The starting design is a 64-residue minibinder that sets three strands and a helix against UPF0235 protein H7X92_02315, from Hyphomicrobiales.

Target sequence: MFTLRKTPYQRAENGVVLFVRLTPKSSRDQVESVGGADDQFWVNARVRAVPENGKANEALCALVAEWIGSPPSTISLQAGGKSRAKQVLIAGDANKFAARLDERIAMLNDKNY

Starting design: SKILLIMIRLYFPESDEKGMLRAAEFYAELGKKLGFKADIMYTDEKIDGKPHYELIVALKKRLQ

A model of the two together, with the target as the first chain:
């Protein structure tokens, strides 16, 4: 019997929206794990950048671009400006990026075993 | 060391959810018998106003 977890993203017309919980002012830039509860799931990420003046948001977008292997110009913040709960758009072919996210997330899920 | 990753994506109409879950669990259990670590995720979205359901089986095995 397996515990099912919802993917921490949703397809949109112009790409995929990734749900992120961001910890700014950290010791590293890293996508760490999947978290969530109550049918709301996200990736946990941390960045070195401070939260002020949008710097953490900029660092998050750069981190996601590197993590998914997409040009930074395709990554933008859709929601969560000052909140730790972020919605990040990965612009492009939604099915392509959903499949790639599935692979990246699977590599994070070692804690399930 | 390298990791072999196998992804199995099952797309199903809304009325066949239980059948697809049994299929996903079958593939995950088979993978475990073959030495893979197994995880199952699902999507539950609306695309163009219609429900879109997928089950995603991830099988991982470390190659020596």
């Amino acid at each position: 019997m397996f515990t099912l977890r919802k993917t921490p993203y949703q397809r949109a017309e112009n790409g995929v929206v990734l749900f992120v919980r961001l910890t700014p002012k950290s010791s590293r830039d890293q996508v760490e794990s999947v978290g969530g509860a109550d049918d709301q799931f996200w990736v946990n990420a941390r960045v070195r950048a401070v939260p002020e003046n949008g710097k953490a948001n900029e660092a998050l977008c750069a981190l996601v671009a590197e993590w998914i292997g997409s040009p930074p110009s395709t990554i933008s913040l859709q929601a969560g400006g000052k909140s730790r709960a972020k919605q990040v758009l990965i612009a492009g072919d939604a099915n392509k990026f959903a499949a790639r996210l599935d692979e990246r997330i699977a590599m994070l899920n070692d804690k399930n075993y | 060391s390298k990791i072999l990753l196998i992804m199995i994506r099952l797309y199903f109409p809304e009325s066949d959810e239980k059948g697809m879950l049994r299929a996903a669990e079958f593939y995950a259990e088979l993978g475990k018998k073959l030495g893979f670590k197994a995880d199952i995720m699902y999507t539950d979205e609306k695309i163009d106003g219609k429900p879109h359901y997928e089950l995603i089986v991830a099988l991982k095995k470390r190659l020596q």

The binder's second strand runs alongside the target's N-terminal loop, where binder Tyr42 makes backbone hydrogen bonds with target Arg5 and Thr7. The binder's helix covers target Phe2 and Leu4, while its first and third strands meet the target helix bearing Asp102 and Ala106. All structures and effects on binding described here come from computation, and none has been measured.

## Step 1: Tyr42Arg

The replacement Tyr42Arg, in the binder's second strand, is computed to be unfavorable. Tyrosine lies against target Leu4, Arg5 and Lys6, whereas arginine keeps the backbone hydrogen bonds but packs only against Leu4. A flexible, positive side chain probably suits this basic loop less well than a flat ring does. The starting design remains the template, the design on which the next replacement is made.

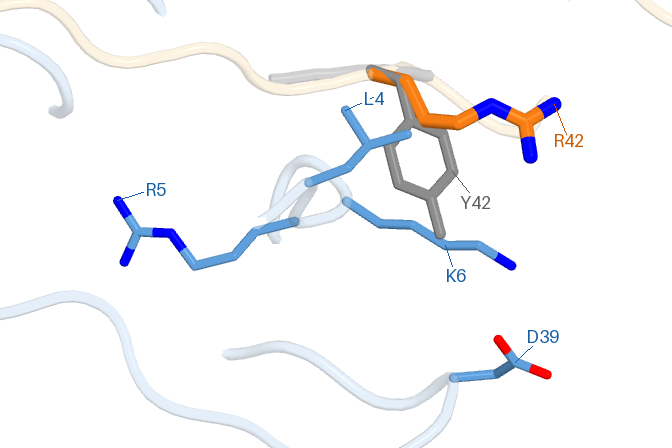
Tyr42Arg, with the old side chain in gray, the new one in orange, and target Leu4, Arg5, Lys6 and Asp39 in blue. In every panel, a dashed line is a polar contact in that particular model; the text goes by what most predictions agree on, which may be fewer bonds.

## Step 2: Leu55Ala

In the third strand, Leu55Ala is computed to be about neutral. Leucine only grazes target Leu4, and alanine has no lasting contact with the target, so the shorter side chain seems to give up little at the interface. The template keeps leucine.

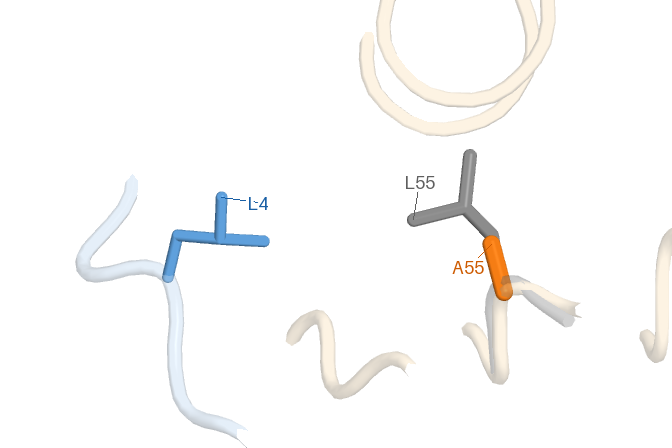
Leu55Ala beside target Leu4.

## Step 3: Arg9Met

The computed effect of Arg9Met, in the first strand, is unfavorable. Arginine forms a salt bridge with target Asp102, although it also lies near the like charge of target Arg11. Methionine removes both interactions and hardly reaches Asp102. The bridge appears to be worth more than the repulsion costs, and arginine stays.

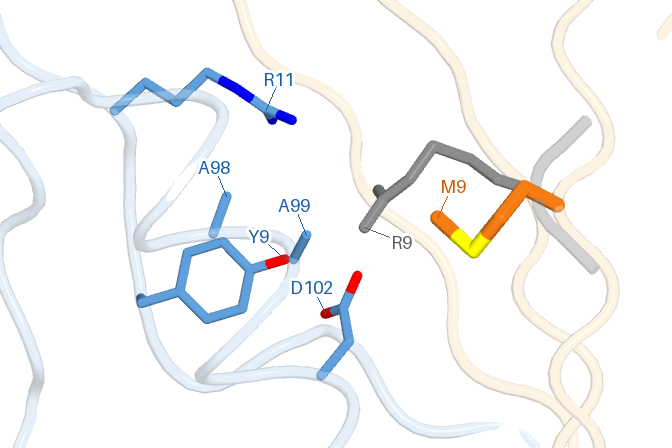
Arg9Met with target Tyr9, Arg11, Ala98, Ala99 and Asp102.

## Step 4: Met41Ile

Met41Ile, in the second strand, is computed to make little difference. Methionine touches target Thr7 and Ile105; the shorter, branched isoleucine keeps Thr7 and exchanges Ile105 for Arg5. One modest set of contacts apparently substitutes for another, and the template is unchanged.

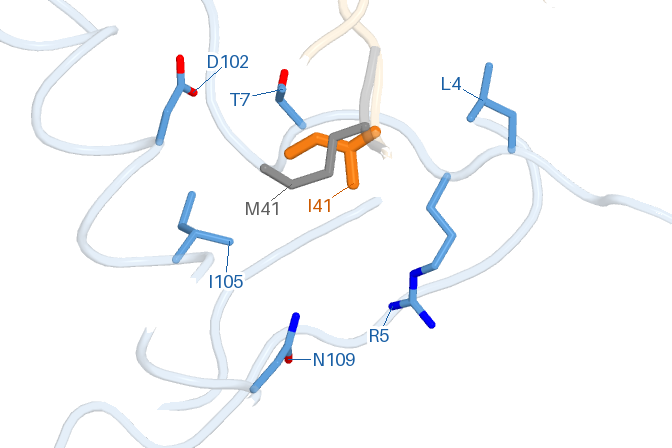
Met41Ile among target Leu4, Arg5, Thr7, Asp102, Ile105 and Asn109.

## Step 5: Met41Trp

At the same position, Met41Trp is computed to be favorable. Tryptophan retains target Thr7 and Ile105 and also reaches target Arg5, Lys6, Pro8, Val34 and Phe41. On either side of it, binder Ile40 gains a backbone hydrogen bond with target Arg5, and binder Thr43 a hydrogen bond to target Thr7.

The broad indole ring plausibly fills space between the target's loop and its folded body, steadying the pairing of loop and strand despite some lost packing elsewhere. Trp41 enters the template.

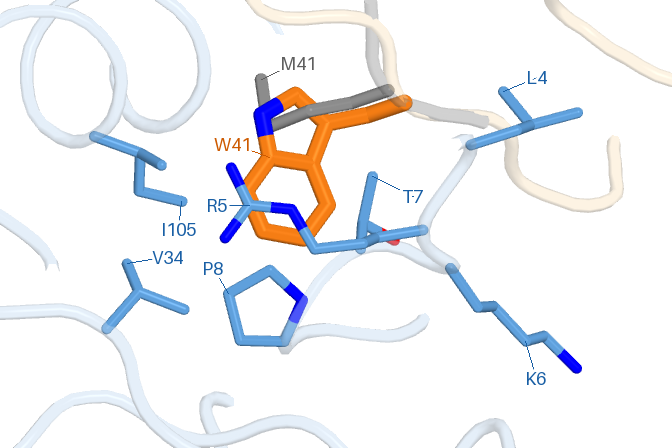
Met41Trp with target Leu4 through Pro8, Val34 and Ile105.

## Step 6: Lys60Arg

Lys60Arg, in the third strand, is computed to be unfavorable. Lysine rests on target Ala106 and hydrogen bonds to its backbone. Arginine does the same, adding a hydrogen bond to the backbone of target Asn109 and a salt bridge with target Asp110. However, binder Ile40 loses its backbone hydrogen bond, and Trp41 loses target Lys6 and Pro8. These losses may outweigh the local gains. Lysine is retained.

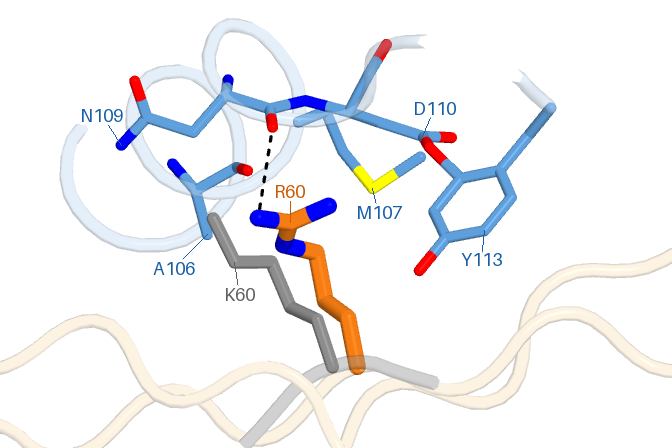
Lys60Arg near target Ala106, Met107, Asn109, Asp110 and Tyr113.

## Step 7: Arg9Tyr

For Arg9Tyr, the computed outcome is unfavorable. In the template, arginine touches target Ala99 and pairs with the charge of Asp102. Tyrosine lies against Asp102 and hydrogen bonds to it, but cannot supply a salt bridge. Together with the methionine result, this suggests that the positive charge matters, and Arg9 remains.

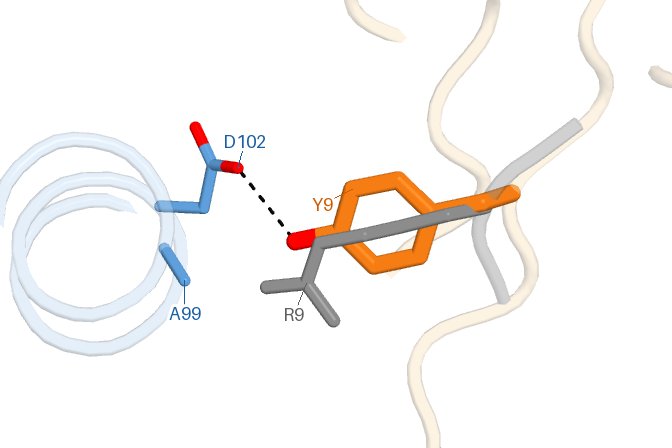
Arg9Tyr facing target Ala99 and Asp102.

## Step 8: Ala24Val

In the binder's helix, Ala24Val is computed to be unfavorable. Alanine touches target Phe2, and valine reaches Leu4 as well, but binder Glu25 parts from Phe2 and Ile40 loses its backbone hydrogen bond. Valine is bulkier and less suited to helices, so it may disturb the seating of the target's loop. The template keeps alanine.

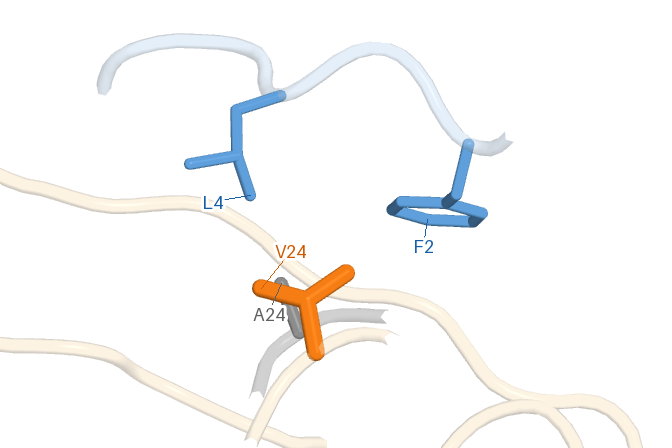
Ala24Val beside target Phe2 and Leu4.

## Step 9: Tyr42Phe

Tyr42Phe, which removes only a hydroxyl group, is computed to be unfavorable. Phenylalanine preserves both the packing against target Leu4, Arg5 and Lys6 and the backbone pairing, so its own contacts do not explain the result. The cost may be indirect, since target Arg5 loses its salt bridge with binder Asp39 and its backbone hydrogen bond with binder Ile40. Tyrosine stays.

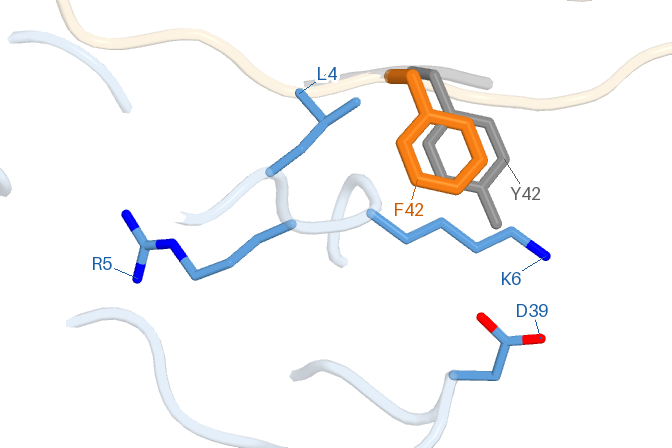
Tyr42Phe with the target's Leu4, Arg5, Lys6 and Asp39.

## Step 10: Ala58Arg

The third-strand replacement Ala58Arg is computed to be strongly unfavorable. Alanine just brushes target Ala106, while arginine packs against it and forms a salt bridge with target Asp110. Meanwhile binder Ile3 loses target Met107, and binder Met7 loses target Asp102. The long side chain may wedge the sheet away from the target helix, and it is not adopted.

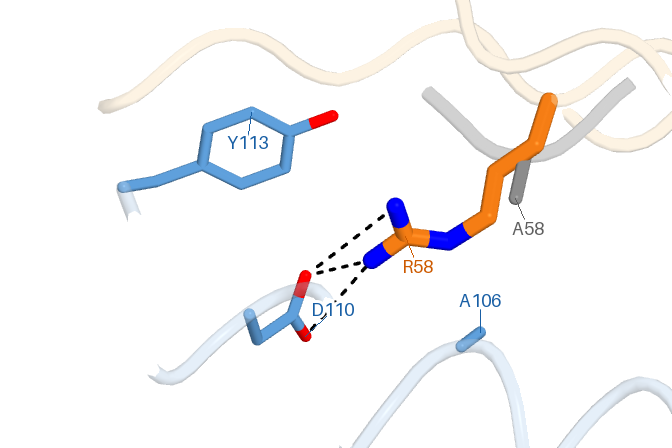
Ala58Arg near target Ala106, Asp110 and Tyr113.

## Step 11: Trp41Glu

Trp41Glu is computed to be unfavorable. Glutamate gains a salt bridge with target Arg5 and still touches Thr7, but gives up target Lys6, Pro8, Val34, Phe41 and Ile105. It also brings a negative charge close to target Asp102. An ion pair seems a poor exchange for covering this largely nonpolar site, and tryptophan is kept.

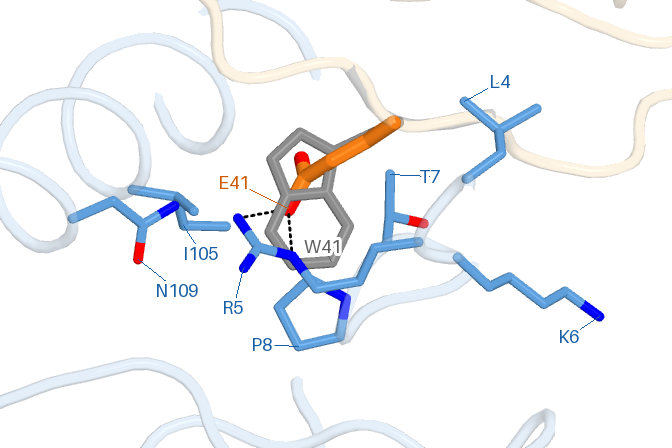
Trp41Glu with target Leu4 through Pro8, Ile105 and Asn109.

## Step 12: Tyr42Gln

With Tyr42Gln, the computed effect is strongly unfavorable. Glutamine maintains the backbone hydrogen bonds and touches target Leu4 and Lys6, but no longer packs against Arg5. Next door, binder Trp41 loses target Pro8 and Phe41. All the variants tried at position 42 preserve its backbone pairing, which suggests that tyrosine's ring and hydroxyl add something beyond it. The template retains Tyr42.

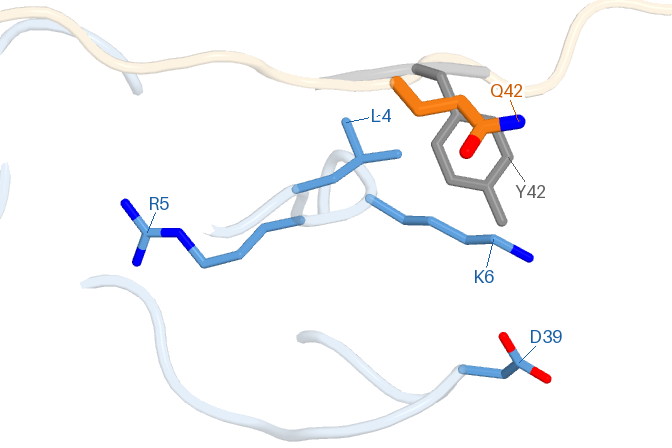
Tyr42Gln alongside the target's Leu4, Arg5, Lys6 and Asp39.

## Step 13: Asp39Tyr

In the binder's second strand, Asp39Tyr is computed to be unfavorable. Aspartate forms a salt bridge with target Arg5 while lying near the like charge of target Asp110. Tyrosine instead leans on target Asn109 and Tyr113. Binder Ile40 loses its backbone hydrogen bond, and Trp41 loses target Pro8 and Val34, so the new packing probably comes at the expense of the hold on the loop. Aspartate remains.

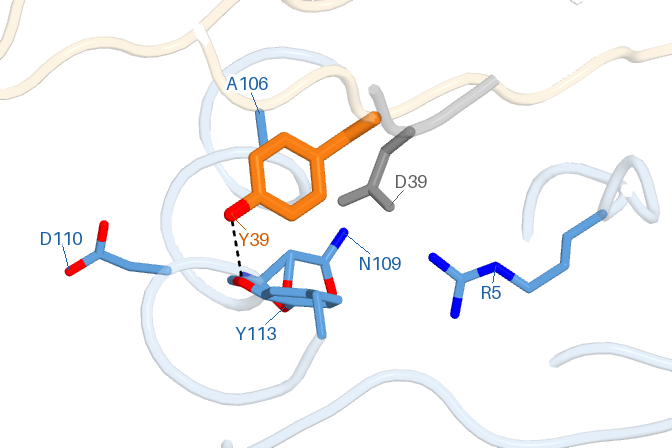
Asp39Tyr among target Arg5, Ala106, Asn109, Asp110 and Tyr113.

## Step 14: Arg62Lys

Near the binder's C-terminus, Arg62Lys is computed to be unfavorable. Arginine makes only glancing contact with target Tyr113, and lysine has no steady partner. Binder Ile40 and Trp41 both lose interactions, but so small a local change offers no clear explanation. The template is left as it is.

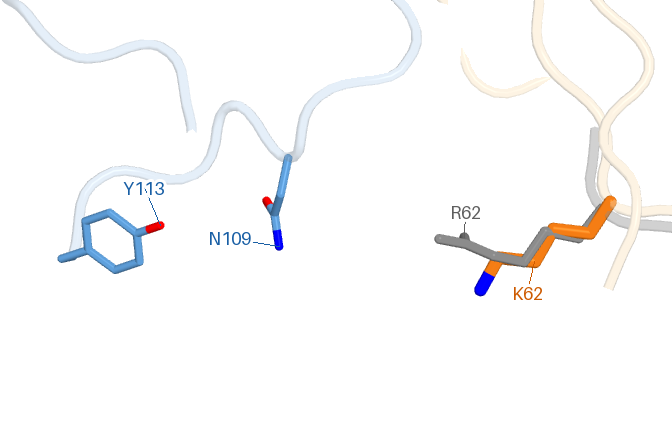
Arg62Lys with target Asn109 and Tyr113.

## Step 15: Glu45Ile

Glu45Ile, in the second strand, is computed to be favorable. Glutamate both packs against target Arg11 and forms a salt bridge with it; isoleucine keeps only the packing. Contacts elsewhere shift in both directions and do not settle the cause. Isoleucine's preference for strands and its fit against the nonpolar stem of arginine may more than repay the lost ion pair. Ile45 joins Trp41 in the template.

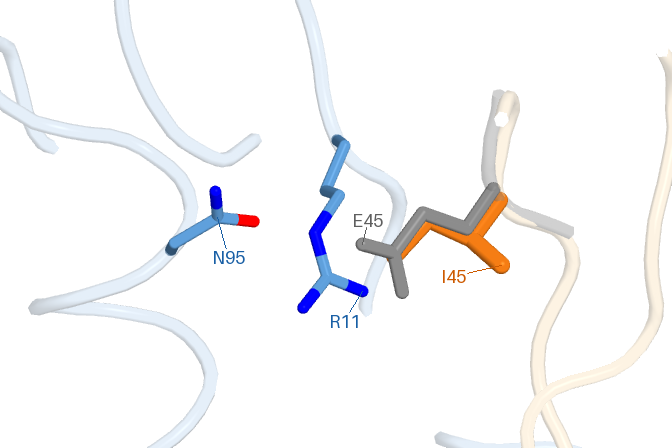
Glu45Ile near target Arg11 and Asn95.

## Step 16: Thr43Tyr

On the same strand, Thr43Tyr is computed to be strongly unfavorable. Threonine sits against target Thr7 and hydrogen bonds to it. With tyrosine, the binder cannot be placed reliably on the target, so no new contacts can be described. A large ring may simply not fit where strand and loop run together. Threonine is retained.

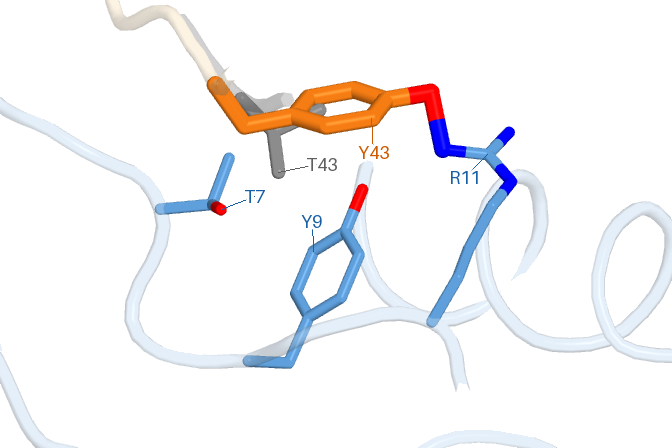
Thr43Tyr with target Thr7, Tyr9 and Arg11.

## Step 17: Met7Ile

In the first strand, Met7Ile is computed to be favorable. Methionine touches target Asp102 in the template, and isoleucine touches Glu103 as well. Binder Leu5 gains contact with target Ala106, and binder Asp39 recovers the salt bridge with target Arg5 that lapses in step 15. A compact side chain suited to strands may seat the sheet better against the target helix. Ile7 is carried forward.

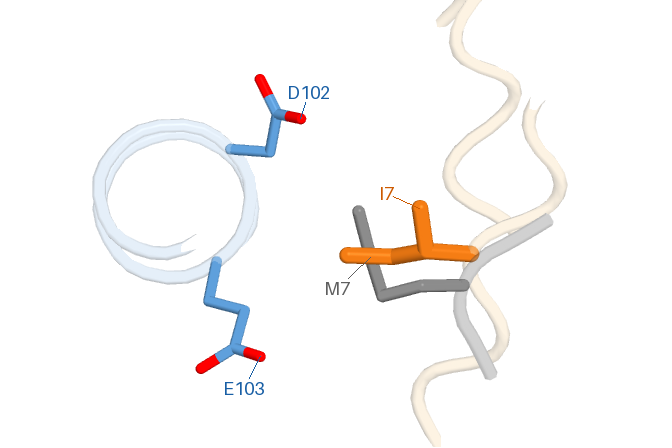
Met7Ile beside target Asp102 and Glu103.

## The resulting design

The best design overall combines Met7Ile, Met41Trp and Glu45Ile. It is computed to be far more favorable than the start, and its interface is predicted with confidence.

Final design: SKILLIIIRLYFPESDEKGMLRAAEFYAELGKKLGFKADIWYTDIKIDGKPHYELIVALKKRLQ

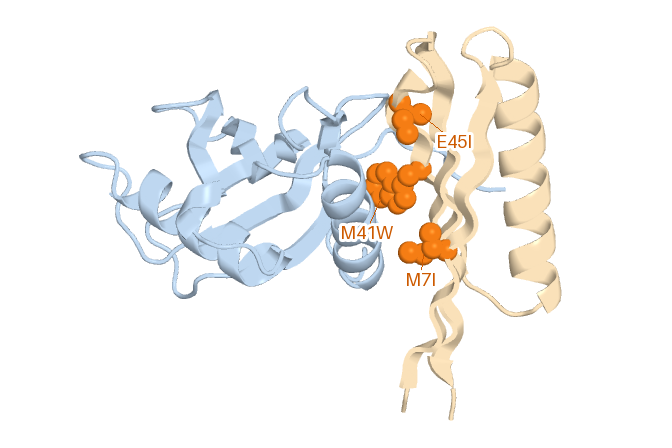
The whole final complex, with the target in pale blue, the binder in pale orange, and the side chains changed by Met7Ile, Met41Trp and Glu45Ile as orange spheres.

## What the target wants

The predictions favor a binder whose second strand pairs with the target's N-terminal loop. That strand does best with a large aromatic side chain at 41, reaching target Pro8, Val34, Phe41 and Ile105, followed by tyrosine at 42 and a small hydrogen-bonding threonine at 43. Isoleucine is preferred at binder positions 45 and 7, against target Arg11 and the target helix respectively. Binder Arg9 and Asp39 supply complementary charges for target Asp102 and Arg5.

The predictions disfavor added bulk at binder positions 24, 43 and 58, an acid at 41, and loss of charge at 9 or 39. Even conservative replacements at 42, 60 and 62 carry a computed cost. A new salt bridge alone is no assurance of better predicted binding, as those gained at 41, 58 and 60 all come with lost packing and an unfavorable outcome.